Client: What surface of the target does this nanobody cover?

Consultant: A patch of helices, neighbouring loops and the C-terminal tail on a glucoamylase from Streptosporangiaceae. The structures and binding effects here are computed, not measured at the bench.

Client: The target's sequence is: MAVGPRSSRGGPGVGGPGGQGHLRKWLGSDAVDGSLLACVEPFGLYPAGHPVGEATVAEVERQLARDGGVYRYLDDTFYGGGRWLLLAGFLGWNHARAGRRAEAGRYLEWMAAQATPAGDLPEQVSDLLLAPERRQEWLDRWGPVATPLLWSHGMYLILADELGVTA

The starting binder is: EVQLQASGGGLVQAGGSLRLSCAASRSISSFLSMGWYRQAPGKQRELVASIFHSGRLKYPDSVKGRFAISRDNAENTVYLQMNSLKPEDTAVYYCNTGNGLRPGFWGQGTQVTVSS

Here is the predicted structure of the unmutated complex.
Amino acid sequence: MAVGPRSSRGGPGVGGPGGQGHLRKWLGSDAVDGSLLACVEPFGLYPAGHPVGEATVAEVERQLARDGGVYRYLDDTFYGGGRWLLLAGFLGWNHARAGRRAEAGRYLEWMAAQATPAGDLPEQVSDLLLAPERRQEWLDRWGPVATPLLWSHGMYLILADELGVTA
Amino acid sequence: EVQLQASGGGLVQAGGSLRLSCAASRSISSFLSMGWYRQAPGKQRELVASIFHSGRLKYPDSVKGRFAISRDNAENTVYLQMNSLKPEDTAVYYCNTGNGLRPGFWGQGTQVTVSS
């Protein structure tokens, strides 16, 4: 099954496989979104180890993972375009399910490192922003980034459990 | 509730070596990390070595290349090999666990004294 200029196939709403062999945000685009990781886990459209799923994980990691954190997409300006803990959790979980436990562990470690002293995990962090000039307008509009965020904690617990780490 | 028992401290001449051990009362493979910290009189406790579940190692510049952390999961023990010791390495050394988002467990300290 392929999607893109050379061929197209039916698939999920996030775009099917293309000439690049990975899922994409929409047909005819090489852009990816961190949410595409959910197509592999937990939604199971492709089993762990499936070539399309593996290519999708690799491409999301290549485009969106930086220093342990994961952007939603490269044009993101929300709160300045920070790196999201839940997406690091999804990426790590996909690695763990594919047997790449050291890689998965490094994402878990990054997530834990972002906790407040009280152990609360934020939605996103601001130390490597895509659009730092856009952060203040969001702070003025919506207040601080959600902390704690239950999704961040949920993904932390799932990944820790997968790796046998006491949460 | 894990008990951590640190040992191997003592008096050593500058340039010498010591090996610290930290035995845990249960499996160490389930902690996010294990680490060694030190505290000299009048100073804040500082990290000197960490080993993460993933195998990743972390050292501050002050000890990098001289200290090496390692672990033996079968023996539930973490080690700190300290080489090329300097008088400024004199401190009480503590081992601890990294429990992710929860406070870690600390062992009792072992005194290391490096004479000039």

Consultant: Numbering runs sequentially along each chain, without an antibody scheme. Each round is compared with the template, the best design so far.

Client: Does Phe52His, in the binder's CDR2, disrupt association with the target?

Consultant: Yes, severely, by prediction. Phe52 rests against the target's Glu109, whereas the histidine variant has no reliable pose. A smaller, more polar ring may cover that spot poorly.

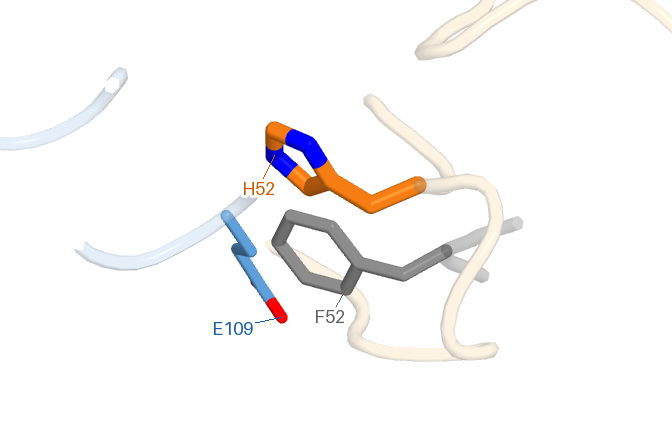
Phe52His beside Glu109, with the old side chain gray, the new one orange and target residues blue. The close-ups each come from a single predicted structure, whose polar contacts are dashed; some don't hold up in repeat predictions, and the text doesn't count them.

Client: I'm worried Asn99Asp in CDR3 might wreck binding. Should I be?

Consultant: Yes, binding is predicted to worsen. Asn99 only grazes the target's Thr166. Aspartate touches and hydrogen-bonds to the target's Tyr156, but the binder shifts and its Ser30 loses its hydrogen bonds to Thr166. The new contacts apparently don't repay that loss.

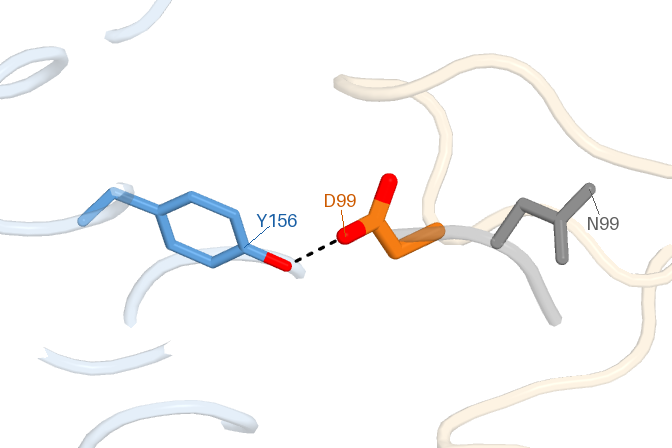
Asn99Asp with the target's Tyr156.

Client: Could Ser30Phe with Leu101Glu boost affinity?

Consultant: No, predicted binding falls sharply, and no dependable pose emerges. Ser30, in CDR1, hydrogen-bonds to the target's Thr166, and phenylalanine lacks its hydroxyl. Leu101, in CDR3, nestles against the target's Ala112, Leu121 and Tyr156, a greasy setting for a charge. Either replacement could be responsible.

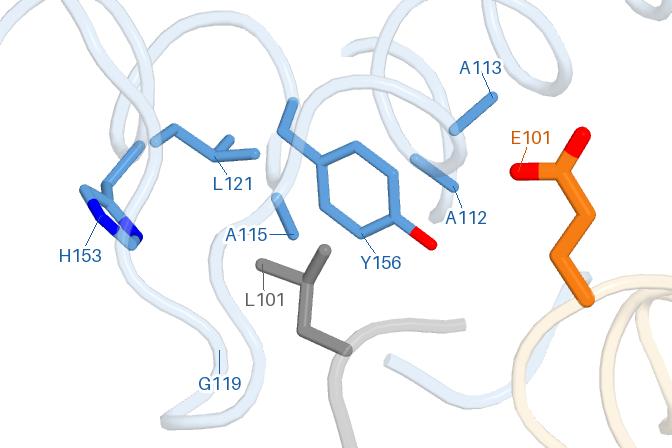
Leu101Glu laid onto the template's pose, near the target's Ala112, Leu121 and Tyr156.

Client: How does Arg26Glu with Leu32Ile stack up against the template?

Consultant: Far behind in predicted binding. The binder's Arg26 brushes the target's Thr166, while glutamate makes no lasting contact. In CDR1, Leu32 lies against the target's Leu108, Glu109 and Val165; isoleucine trades Val165 for Ala167 and a backbone bond to Thr166. The pose moves, and the binder's Ser30 loses a hydrogen bond. Isoleucine's different branching may matter, but it isn't isolated.

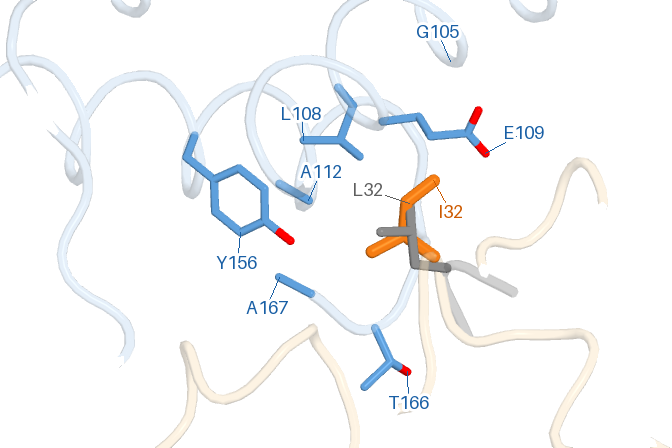
Leu32Ile among the target's Leu108, Glu109, Thr166 and Ala167.

Client: Explain what Phe52Tyr with Arg102Phe does to binding.

Consultant: It greatly impairs predicted binding, leaving the pose uncertain. Tyrosine adds a hydroxyl to the ring that meets the target's Glu109, and phenylalanine removes a CDR3 charge near the target's last residue, Ala167. The effects can't be separated.

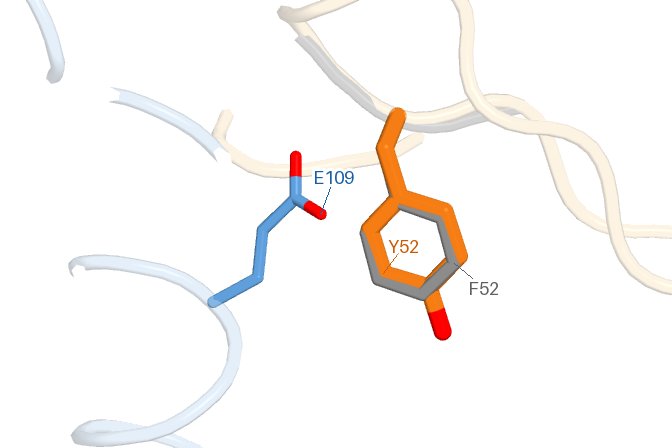
Phe52Tyr laid onto the template's pose, beside the target's Glu109.

Client: Does Arg26Thr with Arg102Tyr disrupt association?

Consultant: Yes, heavily, in the model. Thr26 loses arginine's slight touch on the target's Thr166. Tyr102 leaves Ala167 to hydrogen-bond with the target's His153 and lean on Tyr156 and Leu157. That looks attractive, but the binder moves and its Ser30 releases Thr166, which may cost more.

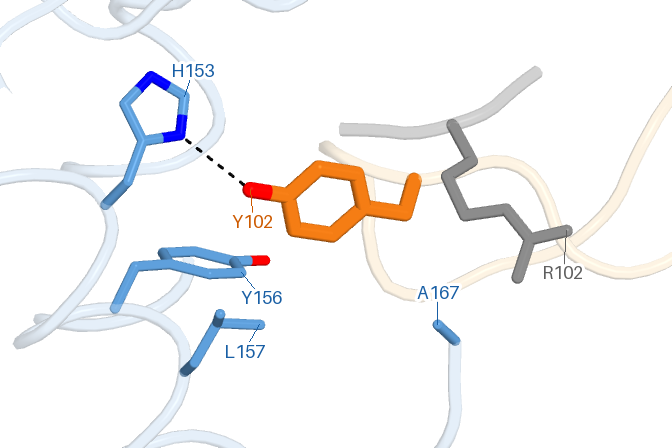
Arg102Tyr with the target's His153, Tyr156, Leu157 and Ala167.

Client: Should I worry that Ser30Thr with Arg102Met might wreck binding?

Consultant: Yes, it is expected to be much weaker. In a shifted pose, Thr30 has no stable contact, Met102 just skims the target's Ala118, and the binder's Arg56 loses its salt bridge to the target's Glu109. Threonine keeps serine's hydroxyl, so I suspect the lost arginine, though this pair can't establish that.

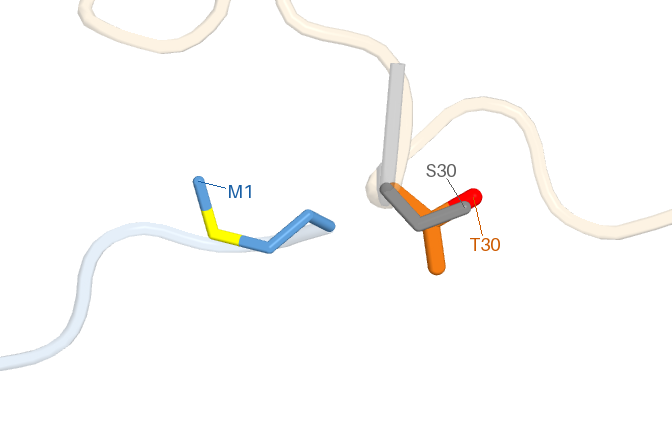
Ser30Thr, with the old binder laid onto the new pose and the target's Met1 drawn.

Client: Could Leu32Ala with Phe52Ile strengthen binding?

Consultant: No, it likely weakens it greatly, and the variant has no convincing placement. Both original side chains touch the target's Glu109, and Leu32 also covers Leu108 and Val165. Shrinking them together plausibly leaves a gap along that helix.

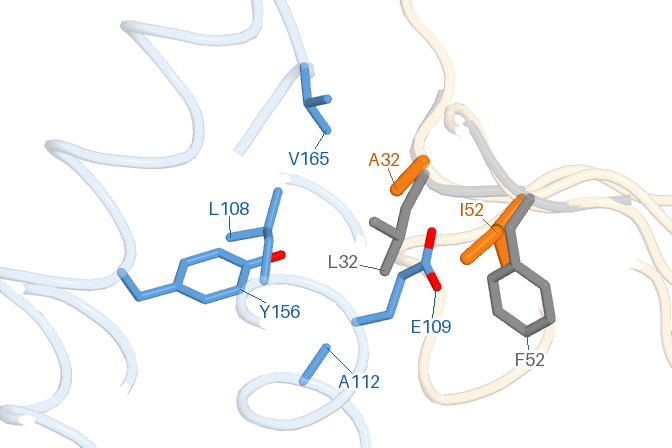
Leu32Ala and Phe52Ile laid onto the template's pose, near the target's Leu108, Glu109 and Val165.

Client: Where does His53Trp with Leu101His stand against the template?

Consultant: Behind it in predicted binding. His53, in CDR2, touches the target's Leu163 and Val165 and hydrogen-bonds to Leu163's backbone. Tryptophan drops that bond but also reaches the target's Arg101 and Gly105, with a backbone bond to Glu109. Meanwhile the binder's His101 abandons Ala112, Leu121 and Tyr156 for the target's Ala113. That loss could be masking a useful ring at 53.

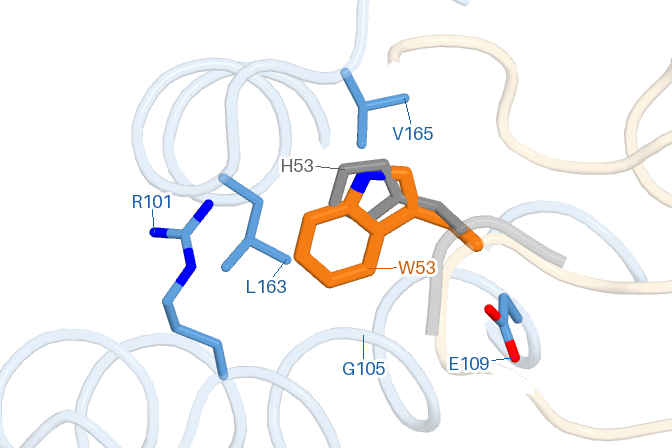
His53Trp with the target's Arg101, Gly105, Glu109, Leu163 and Val165.

Client: Explain the effect of Ser29Leu with Leu101Tyr.

Consultant: Predicted binding is badly impaired, with no trustworthy pose. The binder's Ser29 hardly meets the target's Gly164, whereas its Leu101 occupies a hydrophobic patch. Tyrosine may be too bulky or polar there, although Leu29 could contribute.

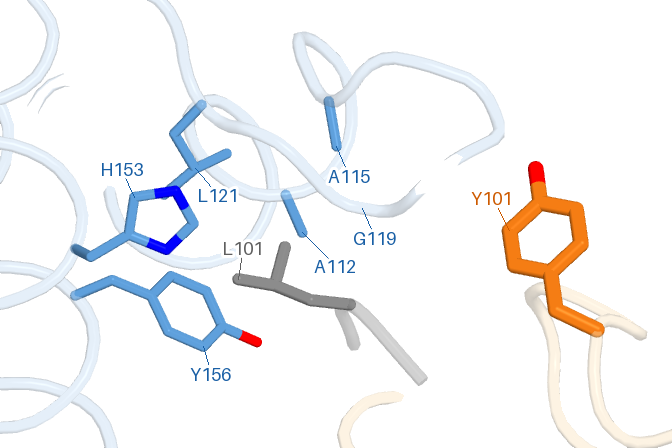
Leu101Tyr laid onto the template's pose, near the target's Ala112, Leu121 and Tyr156.

Client: Does Leu101Asn alone disrupt association?

Consultant: Yes, the computed loss is large, and the binder finds no settled position. This isolates Leu101. Asparagine is close to leucine in size but polar, which suggests the target's Ala112, Leu121 and Tyr156 need a nonpolar partner.

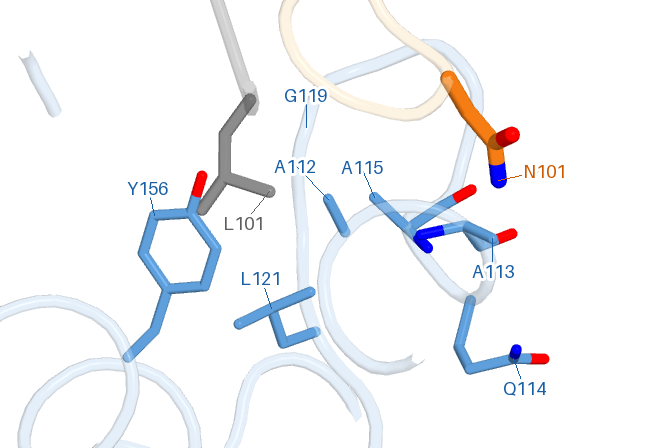
Leu101Asn laid onto the template's pose, near the target's Ala112, Leu121 and Tyr156.

Client: I'm worried about Phe52Glu with Ser54Asp. Should I be?

Consultant: Yes, binding is predicted to worsen drastically, with no clear pose. The binder's Ser54 touches the target's Gly105 and hydrogen-bonds to Glu109, which Phe52 also contacts. Placing negative charges beside that glutamate probably turns attraction into repulsion.

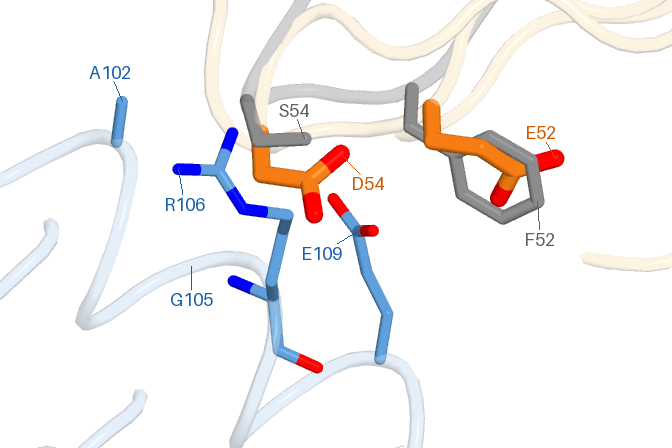
Phe52Glu and Ser54Asp laid onto the template's pose, near the target's Gly105, Arg106 and Glu109.

Client: Could Ser30Thr with Asn99Leu raise affinity?

Consultant: Yes, it likely does, and this becomes the template. Thr30 keeps serine's backbone and side-chain hydrogen bonds to the target's Thr166, so threonine can fit here after all. Leu99 sits lightly against Thr166, as asparagine did. The binder's Leu32 and Ser54 actually lose some contact with the target, so the contacts don't explain the gain, and neither replacement can take sole credit.

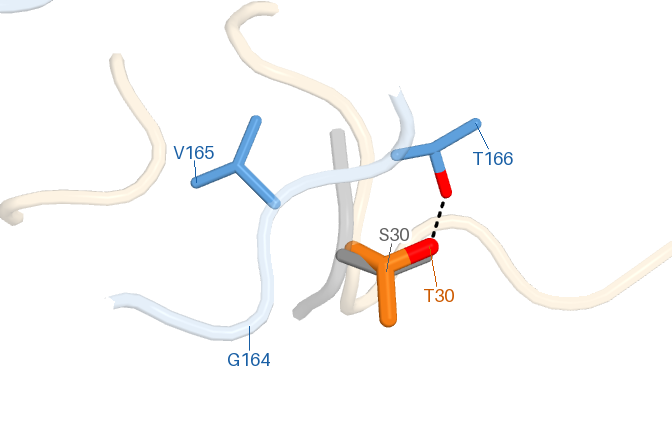
Ser30Thr beside the target's Gly164, Val165 and Thr166.

Client: How does Gly100Val with Leu101Ala compare with the new template?

Consultant: Far behind it, the prediction says. The binder's Gly100 scarcely reaches the target's Ala112 and Tyr156. Valine takes over leucine's patch of Ala112, Leu121 and Tyr156, while Ala101 makes a backbone bond to the target's Gly119. The pose shifts, and the binder's Arg102 loses a hydrogen bond to the backbone of the target's Ala167. Filling the patch from the neighbouring position seems a poor substitute.

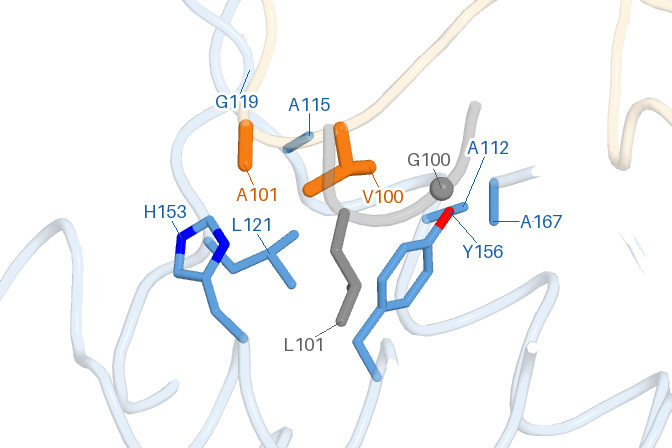
Gly100Val and Leu101Ala, with the old binder laid onto the new pose, near the target's Ala112, Gly119, Leu121 and Tyr156.

Client: Explain what Phe31Ile does.

Consultant: It strongly impairs modelled binding. Phe31, in CDR1, only brushes the target's Val165 and Thr166, and isoleucine holds no consistent contact. Despite some new packing elsewhere, the binder's Thr30 loses a hydrogen bond to Thr166. The ring may support the loop's shape, which would explain why so light a contact matters.

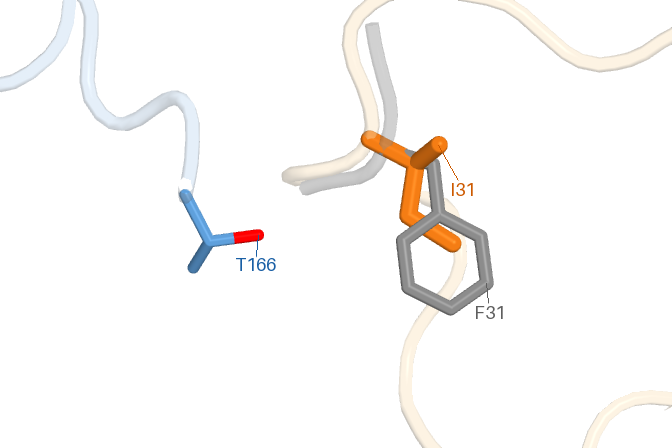
Phe31Ile near the target's Thr166.

Client: Does His53Phe disrupt association?

Consultant: No, association is predicted to improve, and this variant becomes the template. The binder's His53 by now rests only on the target's Val165. Phenylalanine spans Gly105, Leu163 and Val165, and its backbone hydrogen-bonds to Glu109. The binder's Leu32 regains Glu109, and its Ser54 settles against the target's Ala102 and Gly105. A nonpolar ring seems to suit this hydrophobic spot, consistent with tryptophan's broad contacts earlier.

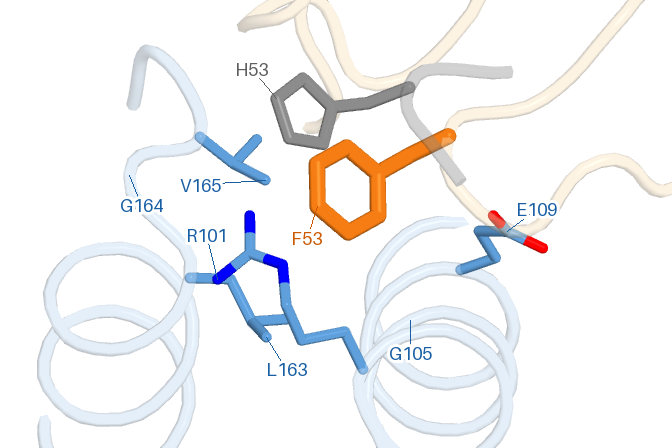
His53Phe with the target's Gly105, Glu109, Leu163 and Val165.

Client: Might Leu99Phe wreck binding?

Consultant: No, predicted binding stays about level, so the template keeps leucine. Leu99 now lies against the target's Thr166, and phenylalanine does the same. The larger ring finds no additional partner.

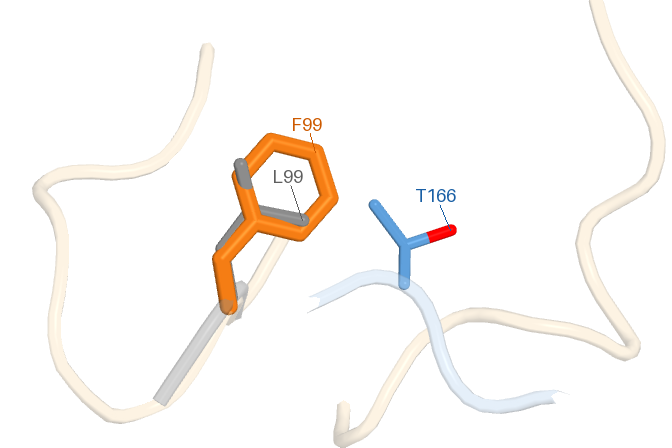
Leu99Phe beside the target's Thr166.

Client: Which design comes out best overall?

Consultant: The one carrying Ser30Thr, Asn99Leu and His53Phe. It is predicted to bind far better than the start, with a confidently modelled interface.

Its sequence is: EVQLQASGGGLVQAGGSLRLSCAASRSISTFLSMGWYRQAPGKQRELVASIFFSGRLKYPDSVKGRFAISRDNAENTVYLQMNSLKPEDTAVYYCNTGLGLRPGFWGQGTQVTVSS

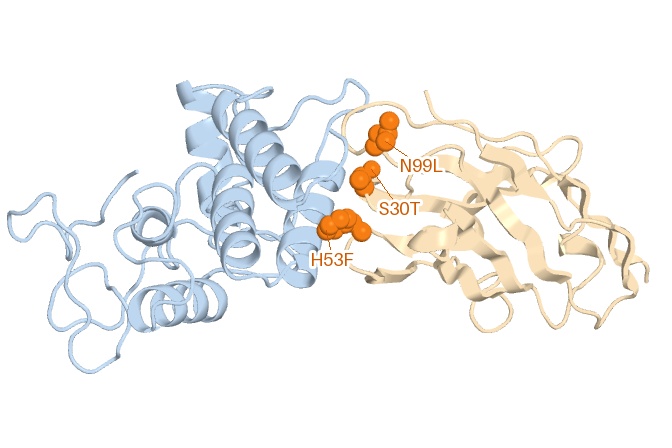
The whole final complex, with the target pale blue, the binder pale orange and side chains that differ from the start as orange spheres.

Client: So what does this target want from a binder?

Consultant: The predictions favor nonpolar side chains on its hydrophobic spots: the binder's Leu101 against Ala112, Leu121 and Tyr156, its Leu32 against Leu108 and Val165, and its Phe53 across Gly105, Leu163 and Val165. Around the target's Glu109, they favor Phe52 for packing, Ser54 for hydrogen bonds and Arg56 for a salt bridge.

The target's tail is best served by a small hydroxyl-bearing residue at binder position 30, bonded to Thr166, with Phe31 alongside and leucine or phenylalanine at 99. The binder's Arg102, bonded to Ala167's backbone, looks worth keeping, though it is never replaced alone.

The predictions argue against polar residues at binder position 101, aspartate at 99, acids facing Glu109, and replacing Phe31 or Phe52. They also discourage gaining contacts by shifting the pose away from the existing hydrogen bonds to the target's tail.